# Editing a minibinder against beta-carbonic anhydrase 1

The target is beta-carbonic anhydrase 1 from Alphaproteobacteria: MSNNSLLLERNDRFAETFSSADLPILPKLGTLVLTCIDARVDPAHVLGLELGDAVVLRNNGGRVTKSVINEIATLAFMVAKMAPDRDPDFHVVLMQHTQCGAQNFANPDFRDALRDKLGIDVSDYAITDQETDLLRDINRLRDAAEIPGHLTVSALLYDVKSGQVREIVPPRELARLREPPKNENTGG

The starting minibinder: GFTKKEQADIAYVEGRMERVLKTAVKEGESVATQKDLLETLIYSQTELNEDMKNYLLKQMDKMVAAAQ

All structures and binding outcomes here come from computation, not measurement.

## R16M/L37D/Q45L/E50K

Problem: Is R16M/L37D/Q45L/E50K worth adopting in the binder?

Solution: No, predicted binding declines sharply. In the parent, here the starting design, R16 pairs with target E131, R16 and Q45 hydrogen-bond to the backbone of target I168, and L37 rests against target L135 and R136. The variant cannot be placed reliably, perhaps because it removes those polar side chains and brings a charge to a hydrophobic contact.

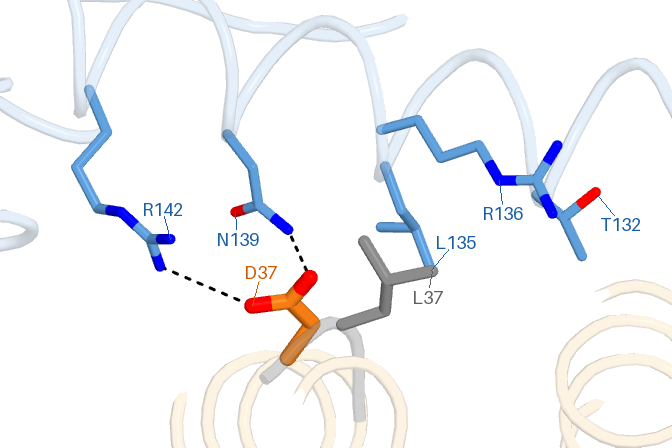
L37D near target L135 and R136, with the old side chain gray, the new one orange and target residues blue. Each close-up shows one of several predicted models, with close polar atoms joined by dashes; the text follows the consensus of the predictions, so the two can differ.

## L37Q/L41N/T46N/E50Y

Problem: Compared with the parent, does L37Q/L41N/T46N/E50Y improve binding?

Solution: No, modelled binding is far weaker, with no dependable docking position. The parent's L37 and L41 both lie against target L135, and polar amides probably cover that leucine poorly.

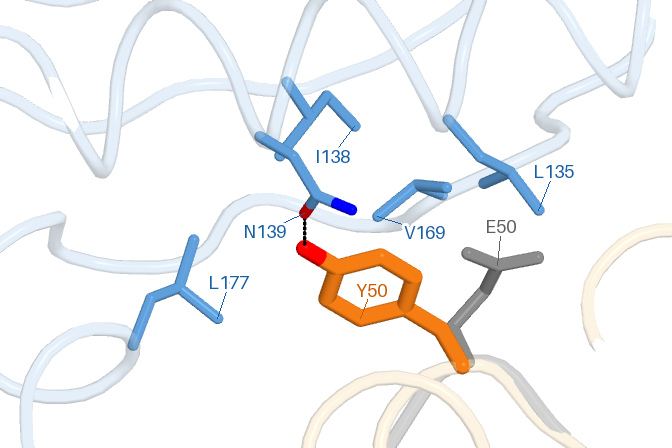
E50Y near target L135, I138 and V169, with the parent overlaid on the variant's pose.

## Y12I/R16A/D36F/S44D

Problem: How does Y12I/R16A/D36F/S44D change binding?

Solution: It severely erodes predicted binding. The edits remove the groups linking binder Y12, R16 and D36 to target R166, E131 and R142, respectively. Those losses may explain the decline, though the new arrangement is uncertain.

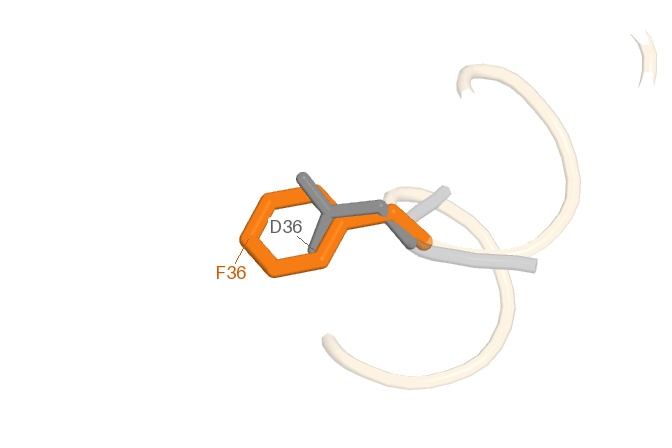
D36F, with the parent overlaid on the variant's pose.

## S44V/T46P/E47Q

Problem: Would S44V/T46P/E47Q be worth keeping?

Solution: Yes, predicted binding improves, and this variant becomes the parent. At the end of helix 2, V44 keeps serine's contact with target V169 and its backbone hydrogen bond to target R172, and now also nestles against that arginine. In the following loop, P46 retains target P170 but leaves R172, while position 47 still has no lasting contact.

Elsewhere, V20 meets target L135, and E27 gains a hydrogen bond to target T128 and a salt bridge to target R136, although Q45 loses its bond to target I168. Valine and proline plausibly suit the nonpolar V169 and P170 surface, but no single edit can take the credit.

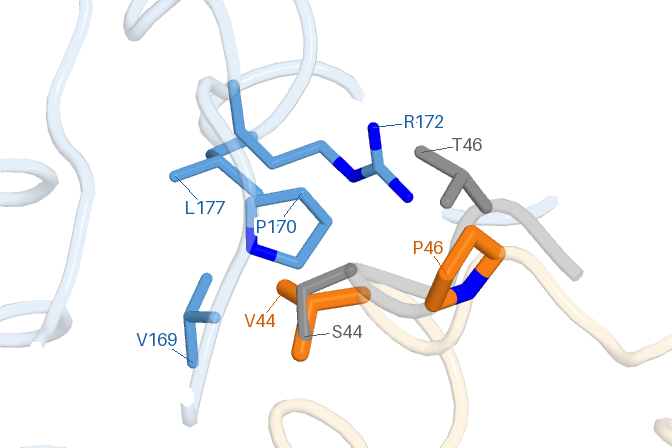
S44V/T46P beside target V169, P170 and R172.

## E29Y/D36W/V44Q

Problem: Does E29Y/D36W/V44Q bind better than the parent?

Solution: No, computed binding falls steeply, and no trustworthy complex emerges. Aromatic rings cannot reproduce the salt bridges from E29 to target R136 and from D36 to target R142, and glutamine may suit target V169 less well than valine does.

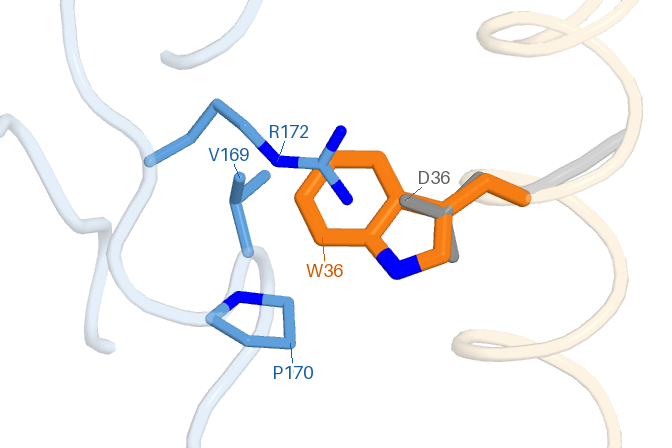
D36W near target V169, P170 and R172, with the parent overlaid on the variant's pose.

## R19E/D36A/L37Y/Y43F

Problem: What does R19E/D36A/L37Y/Y43F do to binding?

Solution: It greatly weakens predicted binding and leaves the placement unresolved. The parent's R19, on helix 1, forms salt bridges with target D129 and E131, which would probably repel a glutamate. D36A also removes the partner of target R142.

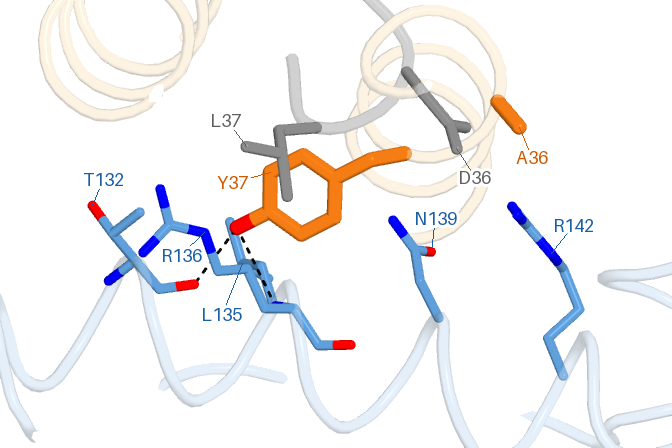
L37Y/D36A near target L135, R136 and R142.

## D36E/L41V/Y43I/L57S

Problem: Should we adopt D36E/L41V/Y43I/L57S?

Solution: No, binding is predicted to decline. On helix 2, E36 still pairs with target R142 but sits near target D143, a possible source of repulsion. V41 keeps contact with target L135. The backbone hydrogen bond to target R172 shifts from V44 to I43, and R19 loses its salt bridge to target D129.

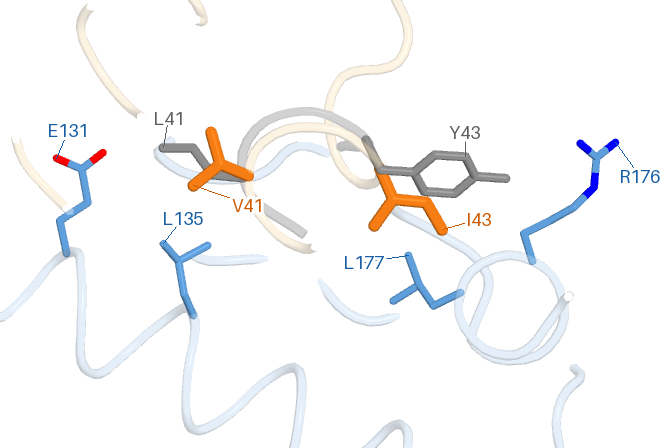
Y43I/L41V with target L135 and L177.

## R19F/E29A/N54S

Problem: Is binding stronger with R19F/E29A/N54S than with the parent?

Solution: No, it is predicted to be much weaker. F19 still touches target D129 but cannot form arginine's salt bridges. A29 gives up target R136, S54 loses a hydrogen bond to target N183, and R16 releases the backbone of target I168. Touching this acidic patch seems a poor substitute for matching its charge.

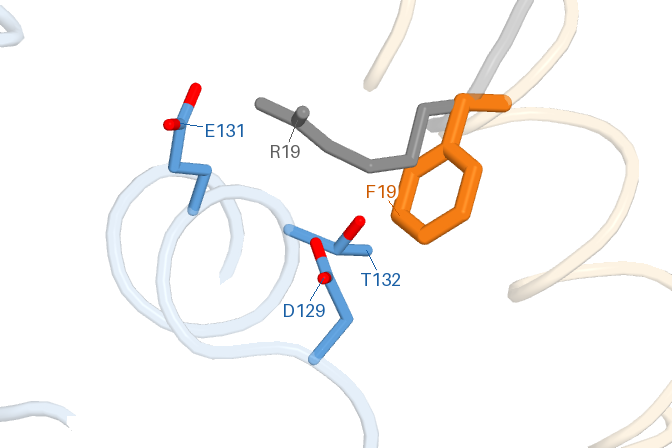
R19F beside target D129, E131 and T132.

## R16M/T23G/L37N

Problem: How does R16M/T23G/L37N affect binding?

Solution: It cuts modelled binding drastically, with no convincing bound arrangement. Methionine cannot make R16's polar links, glycine removes the side chain lying against target D129 and T132, and asparagine is probably too polar for target L135.

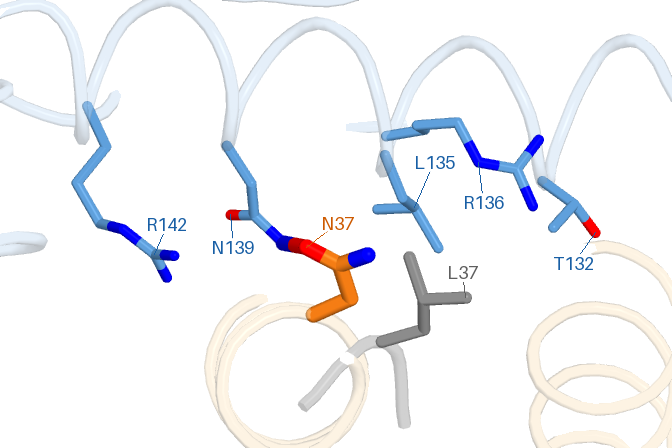
L37N near target L135, R136 and N139.

## R19K/L37N/T40Q/K58N

Problem: Is R19K/L37N/T40Q/K58N worth carrying forward?

Solution: No, expected binding drops heavily, and the new contacts are uncertain. Losing L37's hydrophobic surface is again a plausible cause, and the longer Q40 may miss threonine's hydrogen bond to target N139.

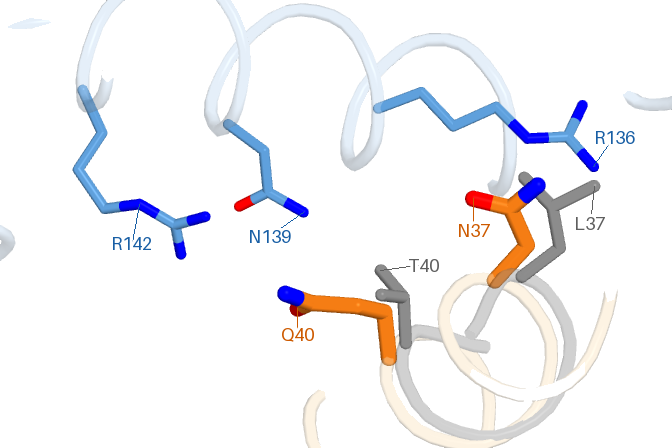
T40Q/L37N near target R136, N139 and R142, with the parent overlaid on the variant's pose.

## T23Q/E50D/K53V/N54D

Problem: Does T23Q/E50D/K53V/N54D improve on the parent?

Solution: Yes, predicted binding improves, making this the new parent. On helix 1, Q23 lies against target D129 and T132, just as threonine does. None of the three new helix 3 residues holds a lasting target contact, and N54D gives up a hydrogen bond to target N183. The contacts do not explain the gain.

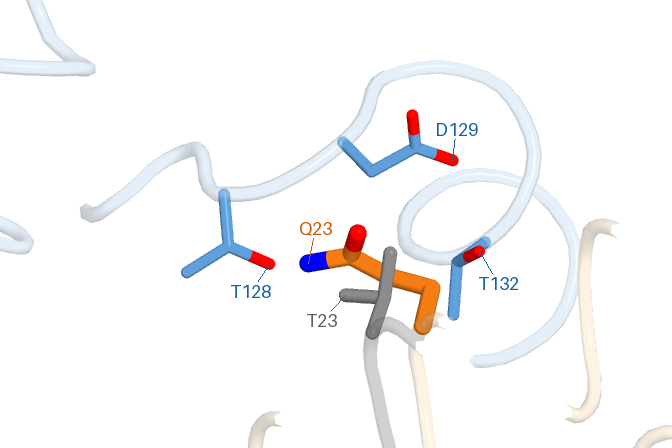
T23Q beside target T128, D129 and T132.

## R19Y/E39T/Y43F/D61V

Problem: What effect does R19Y/E39T/Y43F/D61V have?

Solution: It strongly erodes computed binding. Y19 trades the salt bridge to target E131 for a hydrogen bond and close contact with target D129, and Q23 slips off target T132. F43 keeps target P181, while positions 39 and 61 remain unengaged. The lost charge pair is the likeliest suspect.

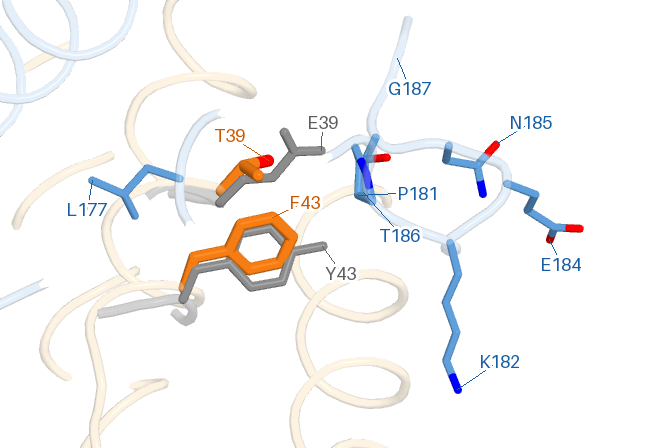
Y43F/E39T near target L177, P181 and K182.

## R19K/V44Y/L57K/K58G

Problem: Would we keep R19K/V44Y/L57K/K58G?

Solution: No, predicted binding is far poorer. Y44 reaches further than valine, adding target I138, L177 and a hydrogen bond to the backbone of target V153, while K57 only grazes target P181. Yet K19 loses target E131 despite its positive charge. Arginine's reach may matter, or tyrosine may fit less comfortably than its contacts suggest.

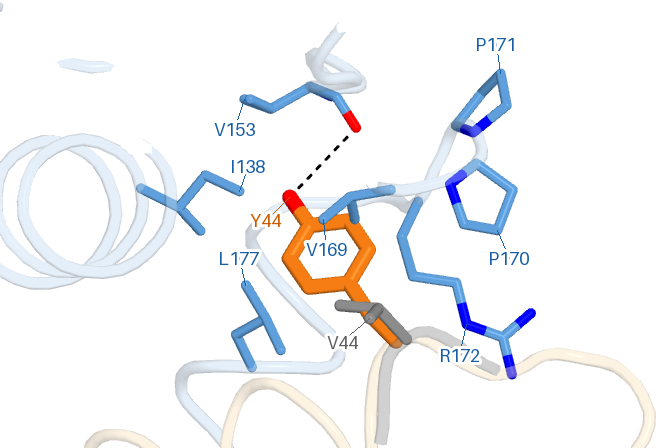
V44Y among target I138, V153, V169, R172 and L177.

## E6Q/Q7L/Q45N

Problem: Set beside the parent, does E6Q/Q7L/Q45N bind better?

Solution: No, modelled binding is much worse. Positions 6 and 7 have no stable target partner before or after, and N45, like Q45, merely brushes target R172. V20 loses target L135, while R19 and V44 gain packing against target E131 and L177, respectively. These small shifts leave so large a decline unexplained.

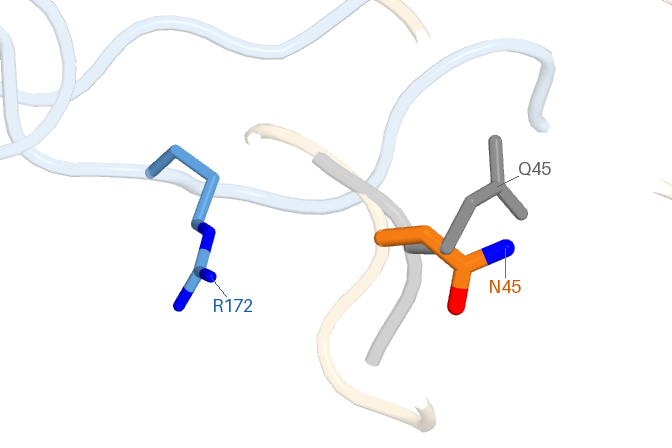
Q45N beside target R172.

## R19K/V20K/D61L

Problem: How does binding respond to R19K/V20K/D61L?

Solution: It is predicted to fall sharply, with no reliable placement. V20K puts a charge where valine meets target L135, which is probably costly, and R19K may again forfeit target E131.

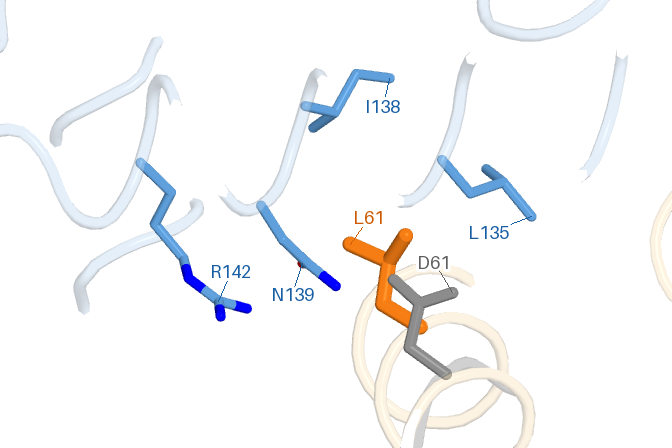
D61L near target L135, I138 and N139, with the parent overlaid on the variant's pose.

## E6Q/D9E/A24L

Problem: Is E6Q/D9E/A24L worth keeping?

Solution: Not especially; predicted binding barely changes, so the parent stays. L24 gains contact with target T132 as Q23 loses it, apparently an even exchange. Positions 6 and 9 still do not engage the target.

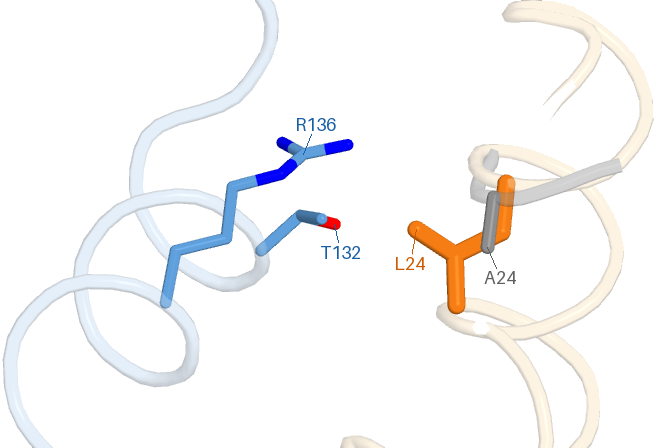
A24L beside target T132 and R136.

## What the target wants from a binder

The best design carries T23Q/S44V/T46P/E47Q/E50D/K53V/N54D. Its interface is modelled with confidence, and it is predicted to bind far better than the start.

Its sequence: GFTKKEQADIAYVEGRMERVLKQAVKEGESVATQKDLLETLIYVQPQLNDDMVDYLLKQMDKMVAAAQ

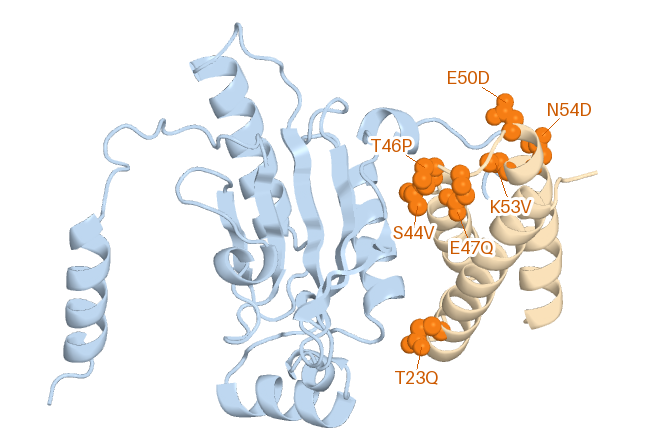
The final complex, with the target pale blue, the binder pale orange and side chains that differ from the start as orange spheres.

The predictions favor a hydrophobic center, with binder V20, L37 and L41 covering target L135. Around it, they favor complementary charges: R19 for target E131, E27 and E29 for target R136, and D36 for target R142. Hydrogen bonds add support, from R16 to the backbone of target I168 and from T40 to target N139 and R142. Compact, nonpolar V44 and P46 appear to suit target V169 and P170, while Y43 rests on target P181 and Q23 on target D129 and T132.

Because the edits come in groups, these preferences are inferences. Still, every variant replacing R16, R19, E29, D36, L37 or L41 is predicted to bind worse. The predictions therefore argue against polar side chains facing target L135 and against disturbing the surrounding salt bridges, even with swaps as mild as lysine for arginine.